User: The target is a probable nicotinate-nucleotide adenylyltransferase from Hydrogenimonas.

Target sequence: MEVGKYTMEDKNRSVAIYGGSFDPPHIGHLEIIKKALYTLPIEKLIVIPAFISPFKKGHFAPPELRLKWLEKITYFDNRIEISDFELKKSKKSYTIDTVNHFSSVYDTIFFIIGADNLKSLHKWHKFDELDKKVKWVVVTRDDVKIPDKFIKLDIDIPISSSILREEIDPNKIPEEIRDEVVKFYKN

Starting minibinder: MAKTDEERLEELATELRAGLAPAESLREMLALAEKARRTADPEMRKVLRVYIDIARERLEEIERRRR

Predicted structure:
């Protein structure tokens, strides 16, 4: 008999989920991705751009372009997956729906959020169910105190996509997409 | 951009993202996007250009597969 008995417990299949508009993607997003890959015990990190209609007031970058940009700047690590799950719905998505989708494949889900979401987190749609399904990872500086139940991802990212949309700063855009992004948002 | 053209472009883009855009839908997207570009403000023209380029690329791909 015998075939090696190392049981491969295919140990707990773990993933991190990182959602956002990525409109545009910027170097801060990349730093968060890299820190998560270095710090969290995950086999995949799934980046999920949110749906925002490009035809509505505000003229947001089309989902197709945001997806293309994300793919261009994440080729450096094959654990990164860019998911169009929310974009394919072409309407508002709730985080619980995204988590339910991935929980059919992964046993542990680390859900990455910014510290600015903590005060309103309990108001998220079906929060009680969501809270049971994920391990929350909070992006913040190490010197900021947060409740012990949250995993802290120690990084300081003073970059905002919304500010970039108003006044694009090429130095904040990854080189691989810089010219395209600057051209799209420049007034 | 006229509201009905905006609504129809939204429907066509939804179909495209779902992977269900036959050549007929892509040709309609091209026609509507080119029409809308004539009166769109500069920012919307950038958005419309993206969909024009996508529709053209996808139509070329479909024609290639039919051979």
């Amino acid at each position: 008999m015998e075939v090696g008995k190392y049981t491969m417990e295919d140990k707990n299949r773990s993933v991190a989920i990182y959602g956002g508009s990525f409109d545009p993607p910027h170097i801060g997003h990349l730093e968060i991705i890299k820190k998560a890959l270095y710090t969290l015990p995950i086999e995949k990190l799934i980046v999920i751009p949110a749906f925002i209609s490009p035809f509505k007031k505000g003229h947001f970058a089309p989902p197709e372009l945001r997806l293309k940009w994300l793919e261009k700047i994440t080729y450096f690590d094959n654990r990164i997956e860019i998911s169009d799950f929310e974009l394919k719905k072409s309407k508002k998505s709730y985080t619980i729906d995204t988590v339910n989708h991935f929980s059919s494949v992964y046993d542990t889900i680390f859900f990455i959020i910014g510290a600015d979401n903590l005060k309103s987190l309990h108001k998220w749609h079906k929060f009680d169910e969501l809270d049971k399904k994920v391990k929350w990872v909070v992006v913040t500086r190490d010197d900021v105190k947060i409740p012990d139940k949250f995993i802290k991802l120690d990084i300081d990212i003073p970059i905002s996509s919304s500010i970039l949309r108003e006044e694009i700063d090429p130095n904040k855009i990854p080189e691989e997409i810089r010219d395209e992004v600057v051209k799209f948002y420049k007034n | 951009m006229a509201k009905t053209d905006e609504e129809r472009l939204e429907e066509l883009a939804t179909e495209l993202r779902a992977g269900l855009a036959p050549a007929e839908s892509l040709r309609e997207m091209l026609a509507l996007a080119e029409k809308a570009r004539r009166t769109a403000d500069p920012e919307m023209r950038k958005v419309l250009r993206v969909y024009i380029d996508i529709a053209r690329e996808r139509l070329e791909e479909i024609e290639r597969r039919r051979r």

All structures and binding effects discussed here are predicted; none are measured.

What is the net effect on binding of making L32V, E43F and L48Y together in the binder?

Advisor: A large predicted loss. In the starting design, L32 on helix 2 makes no steady target contact, while on helix 3, E43 rests against the target's H59 and L48 grazes its F55. The variant has no reliable pose, so its contacts cannot explain the loss. The parent sequence stays unchanged.

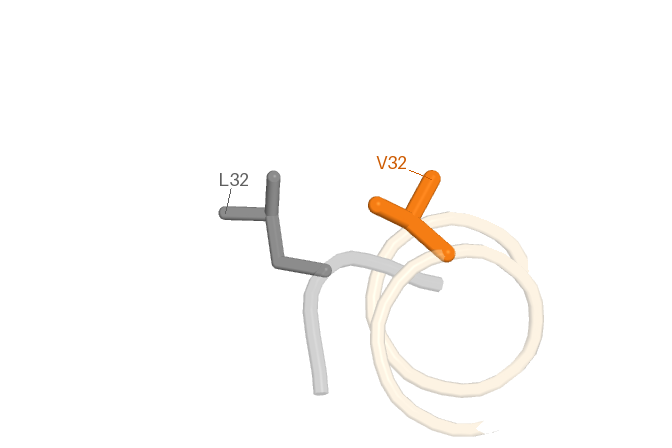
L32V laid onto the starting pose, with the old side chain gray and the new one orange; target residues, blue in close-ups, are too distant to appear. Dashes in these pictures mark polar contacts in a single prediction; the text counts only contacts that most of the models share.

User: What is your best estimate of whether E6V strengthens, weakens or preserves binding?

Advisor: It strengthens binding, by this estimate. Position 6 on helix 1 packs against the target's F55 before and after, but nonpolar valine plausibly suits an aromatic ring better than charged glutamate does. The gain comes even though the binder's M1 loses contact with F55, and its D41 and M44 with the target's H59. E6V joins the parent sequence.

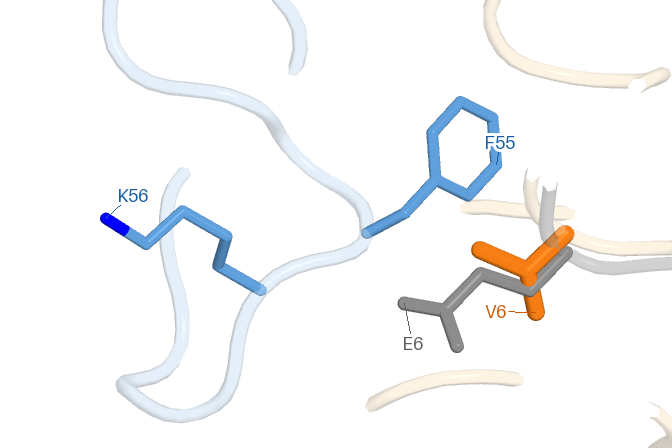
E6V beside the target's F55 and K56.

User: Could T14D with E43F give the binder a tighter hold?

Advisor: Yes, a tighter hold is predicted. On helix 1, D14 keeps threonine's hydrogen bond and packing with the target's S90. At 43, phenylalanine gives up glutamate's hydrogen bond to the target's H59 but packs against H59, F60 and F184. The binder's K46 also gains a hydrogen bond to the backbone of target K183. A ring settling among aromatic neighbors is an appealing explanation, though neither substitution is tested alone. Both are carried forward.

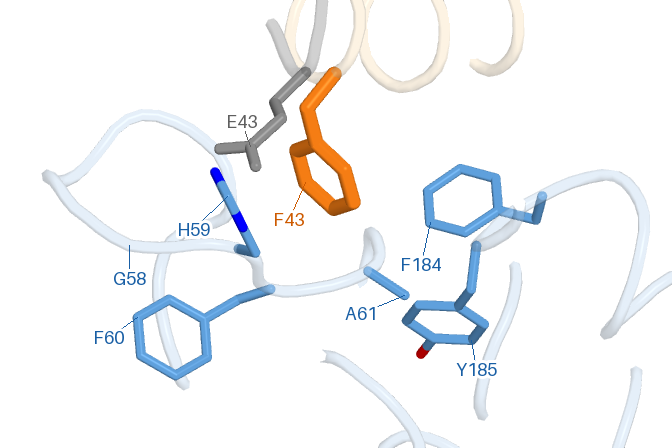
E43F among the target's H59, F60, F184 and Y185.

User: Would E10R, D14S and I54R together tighten or loosen the grip?

Advisor: Loosen it, according to the prediction. The binder's E10, on helix 1, hydrogen-bonds to the target's S53, packs on F55 and forms a salt bridge with K56. Arginine only brushes S53 and F55, and its positive charge cannot pair with lysine. S14 keeps the hydrogen bond to target S90 but loses the packing, while R54 on helix 3 lies against target E64 as isoleucine does. The lost E10 interactions may matter most, but the effects are not separated. None is kept.

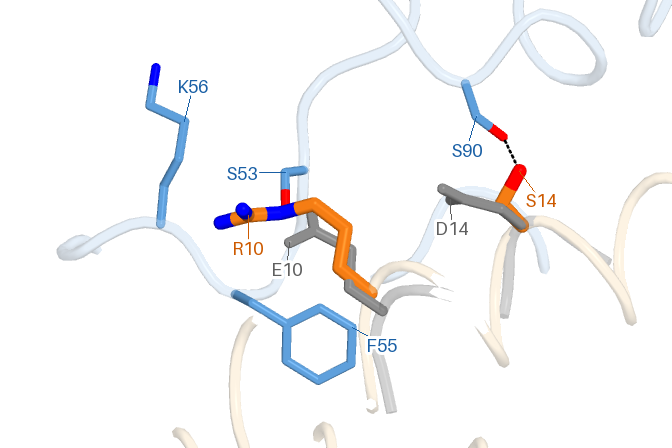
E10R and D14S near the target's S53, F55, K56 and S90.

User: What is the net effect of Y51H?

Advisor: A large loss in predicted binding. The binder's Y51, on helix 3, packs against the target's P54, F55, P62 and E64, and hydrogen-bonds to E64. Histidine retains only F55 and P62. Its smaller ring seems unable to span the nonpolar patch and reach the glutamate, so tyrosine stays.

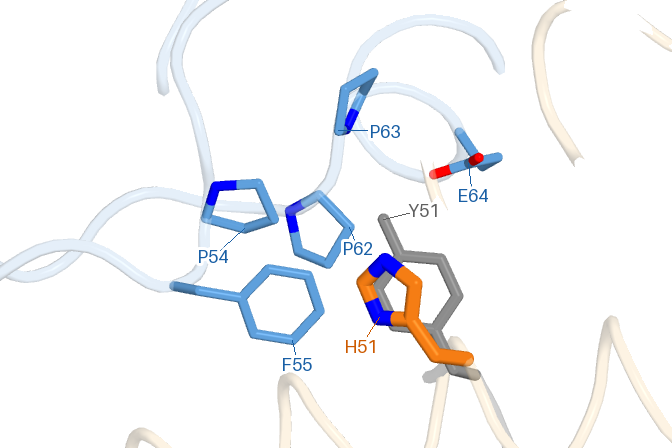
Y51H facing the target's P54, F55, P62 and E64.

User: By your estimate, does K46I with V50A strengthen, weaken or preserve binding?

Advisor: It weakens binding greatly, by this estimate. The binder's K46, on helix 3, hydrogen-bonds to the target's backbone at K183, F184 and K186. Isoleucine packs on F184 and N187, but its side chain cannot make those bonds. A turn further along, V50 sits against target P62, whereas alanine hardly reaches P62 and L65. The pose shifts, and the binder's V47 loses P62 too. Both substitutions are dropped.

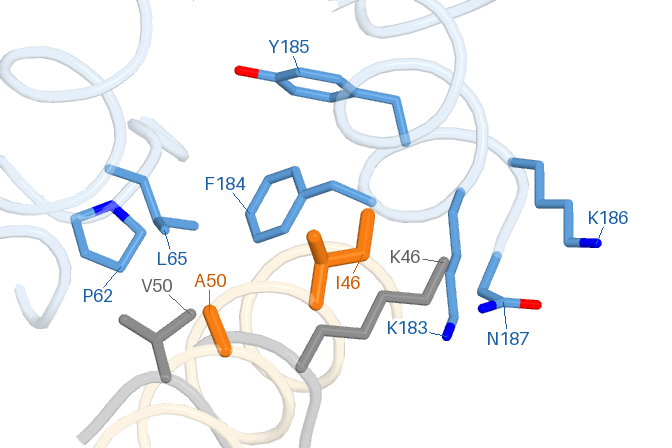
K46I and V50A with the target's P62, L65 and K183 through N187.

User: Could K46I alone give a tighter hold?

Advisor: No, the predicted hold is looser. Isoleucine again trades the backbone hydrogen bonds for packing on the target's F184 and N187, and the binder's R17 loses its hydrogen bond to target S90. Lysine's amino group probably suits the backbone carbonyls here better than a hydrocarbon does. The loss is milder than with V50A included, suggesting that V50's packing also counts. K46 stays.

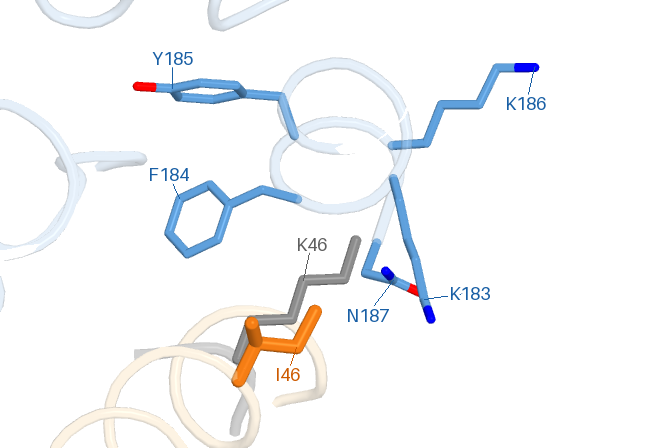
K46I beside the target's K183 through N187.

User: Would R17A, K35R and F43D tighten or loosen the grip?

Advisor: Loosen it sharply, in the model. The binder's R17, on helix 1, packs against the target's F51, P63 and E64, forms a salt bridge with E64 and hydrogen-bonds to S90. Alanine has neither the reach nor the charge for this. F43D puts a charge where a ring meets aromatic partners, while K35 on helix 2 has no steady target contact. No dependable pose emerges, so blame is uncertain, and none is kept.

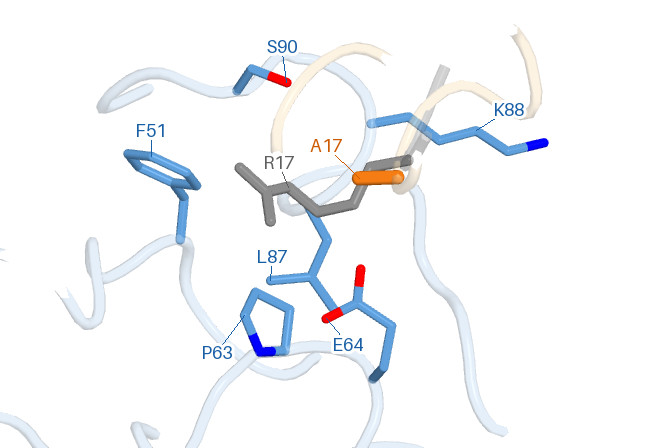
R17A near the target's F51, P63, E64 and S90.

User: What is the net effect of F43N with Y51N?

Advisor: A large computed loss. The binder's F43 normally meets the target's H59, F60 and F184, and its Y51 covers the patch around P54 and P62. Small, polar asparagines likely cannot replace that much packing, although there is no trustworthy pose to confirm it. The parent sequence keeps both rings.

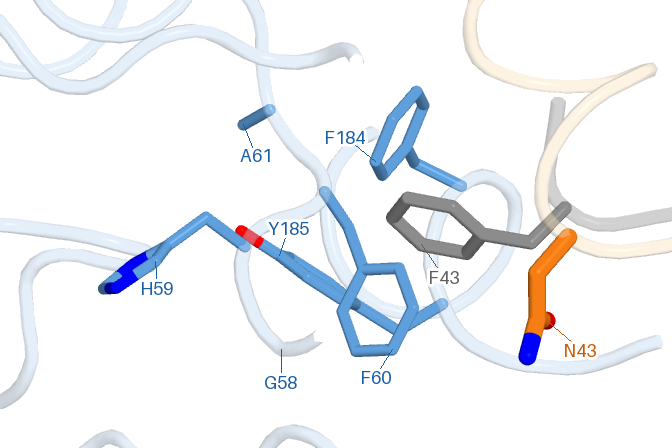
F43N by the target's H59, F60, F184 and Y185.

User: What is your estimate for E10D, R17E and Y51F together: stronger, weaker or preserved binding?

Advisor: Much weaker, by this estimate. E10D shortens the side chain that reaches the target's S53 and K56. R17E turns the salt-bridge partner of target E64 into a like charge, and Y51F removes the hydroxyl that bonds to that same glutamate. Any of these could hurt, and the variant finds no convincing pose, so the cost of losing the hydroxyl alone is unknown. All are discarded.

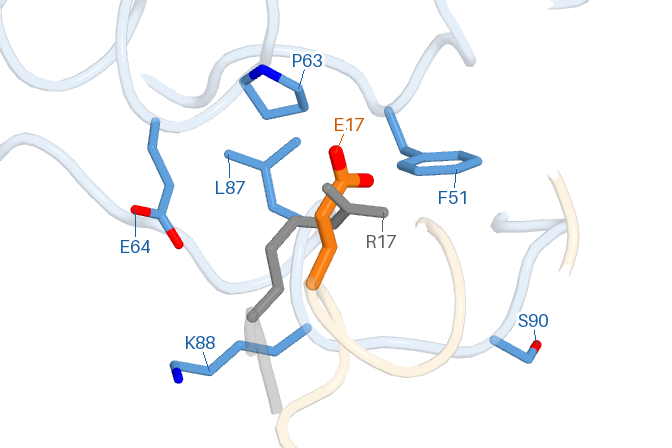
R17E near the target's F51, P63, E64 and S90.

User: Could L32V by itself give a tighter hold?

Advisor: No, the predicted hold stays similar. Neither leucine nor valine at this helix 2 position touches the target steadily. Elsewhere, the binder's R17 picks up target L87 and its V47 picks up F55, with no clear benefit. The parent sequence keeps L32.

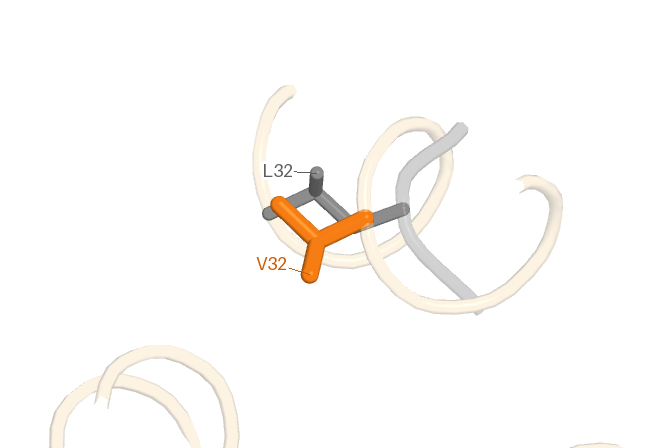
L32V, with no target residue close enough to draw.

User: Would Y51K tighten or loosen the grip?

Advisor: It is expected to loosen it greatly. Lysine touches the target's F55 and forms a salt bridge with E64, but gives up tyrosine's packing on P54 and P62. Meanwhile, the binder's R17 loses its own salt bridge to E64, and both D14 and R17 lose their hydrogen bonds to target S90. The new charge may simply compete with R17 while leaving the prolines uncovered. Y51 stays.

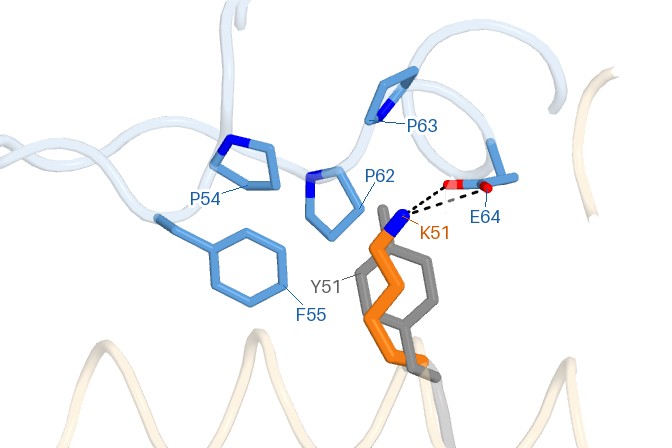
Y51K facing the target's P54, F55, P62 and E64.

User: What is the net effect of Y51V?

Advisor: A large predicted loss. Of tyrosine's target partners, valine keeps only F55, losing P54, P62 and E64. Being nonpolar is apparently not enough. Together with histidine and lysine, this suggests the site needs a broad ring with tyrosine's reach. The parent sequence is unchanged.

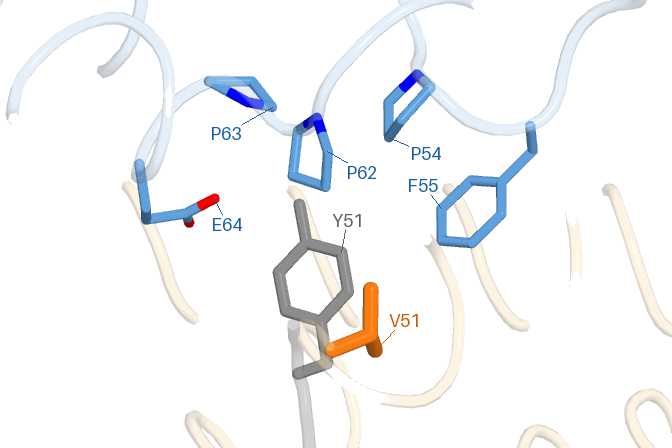
Y51V facing the target's P54, F55, P62 and E64.

User: Would you estimate that V47Y strengthens, weakens or preserves binding?

Advisor: It weakens binding greatly, by this estimate. The binder's V47, on helix 3, nestles against the target's P54 and P62. Tyrosine keeps both and adds A61, but the pose shifts: the binder's L9 and E10 come off target F55, and E10 loses its hydrogen bond to S53. The ring is probably too bulky here, and new contacts elsewhere do not compensate. V47 stays.

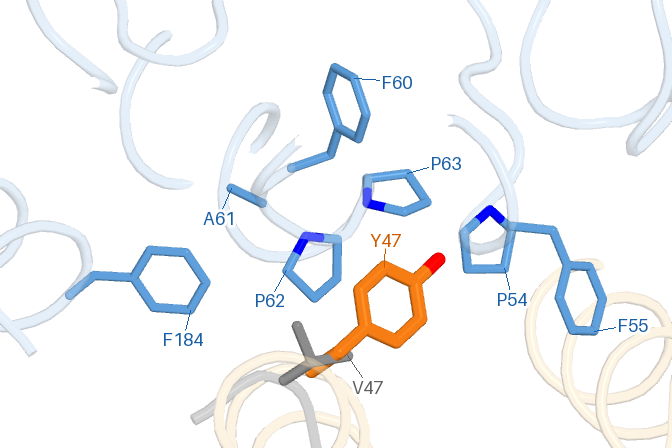
V47Y among the target's P54, F55, A61 and P62.

User: Could P22G, A36V and L48Y together give a tighter hold?

Advisor: Yes, the modelled hold is tighter. Position 22, in a loop, and position 36, on helix 2, have no steady target contact before or after. Where L48 only skims the target's F55, tyrosine packs against it, and the binder's A13 now meets F55 as well. Fuller enclosure of that ring is a plausible cause, though the other substitutions could act through the fold. All three enter the parent sequence.

L48Y and E43F also appear in the first design, which fares badly. The contacts do not explain the difference, but the surrounding sequence seems to matter.

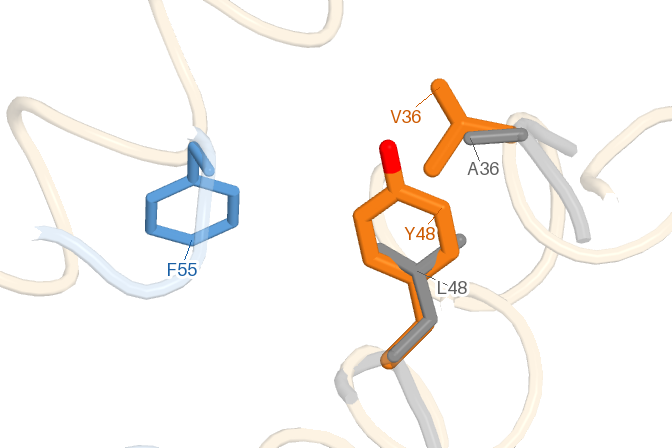
L48Y and A36V, shown with the target's F55.

User: Would A13V with F43K tighten or loosen the grip?

Advisor: Loosen it, by prediction. On helix 1, V13 packs against the target's F55 just as alanine does. F43 now contacts the target's H59, F60, F184 and Y185, whereas lysine keeps only H59. Losing that aromatic packing is the likelier cause, though A13V is not tested separately. Neither is kept.

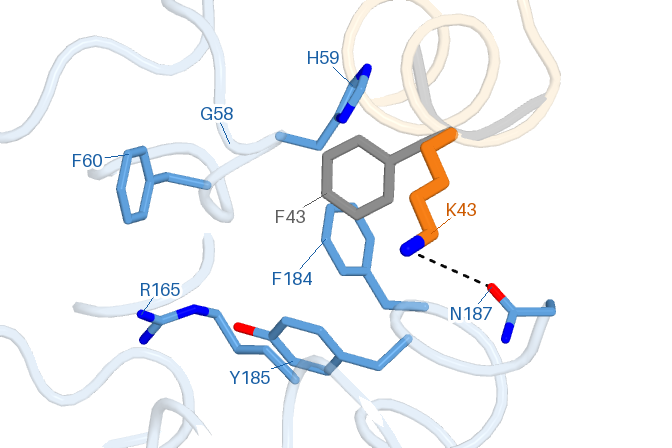
F43K near the target's H59, F60, F184 and Y185.

User: Which design comes out best overall?

Advisor: The one carrying E6V, T14D, P22G, A36V, E43F and L48Y. It is predicted to bind far better than the starting design, with a confidently modelled interface.

Final sequence: MAKTDVERLEELADELRAGLAGAESLREMLALAEKVRRTADPFMRKVYRVYIDIARERLEEIERRRR

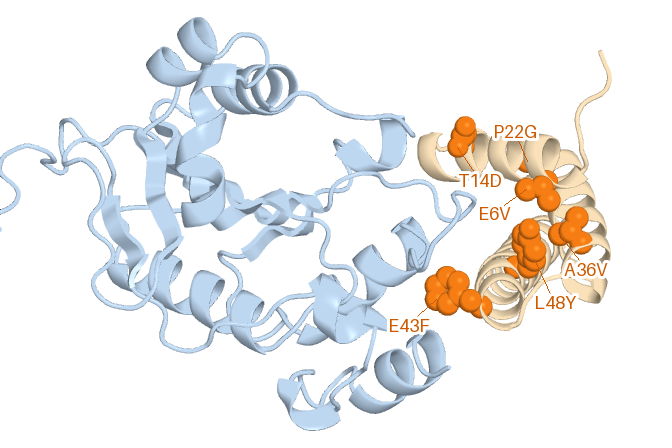
The final complex, with the target pale blue, the binder pale orange and side chains that differ from the start as orange spheres.

User: What does this target want from a binder?

Advisor: The predictions favor an interface built from helices 1 and 3. The target's F55 is surrounded by the binder's V6, L9, A13, M44, Y48 and Y51, which offer mostly nonpolar surfaces. Position 51 does best as tyrosine, covering the target's P54 and P62 while bonding to E64. Nearby, compact valines suit 47 and 50, and phenylalanine at 43 appears to suit the target's H59, F60, F184 and Y185.

Among polar contacts, the predictions favor lysine at 46 for the target's backbone around F184. The better designs also keep R17 for the target's E64 and S90, E10 for S53, and D14 for S90, though these are only varied alongside other substitutions.

They disfavor replacing Y51, adding a bulky ring at 47, shrinking 50 or making 46 nonpolar. On less direct evidence, they also argue against polar or charged residues at 43 and charge reversals at 10 and 17.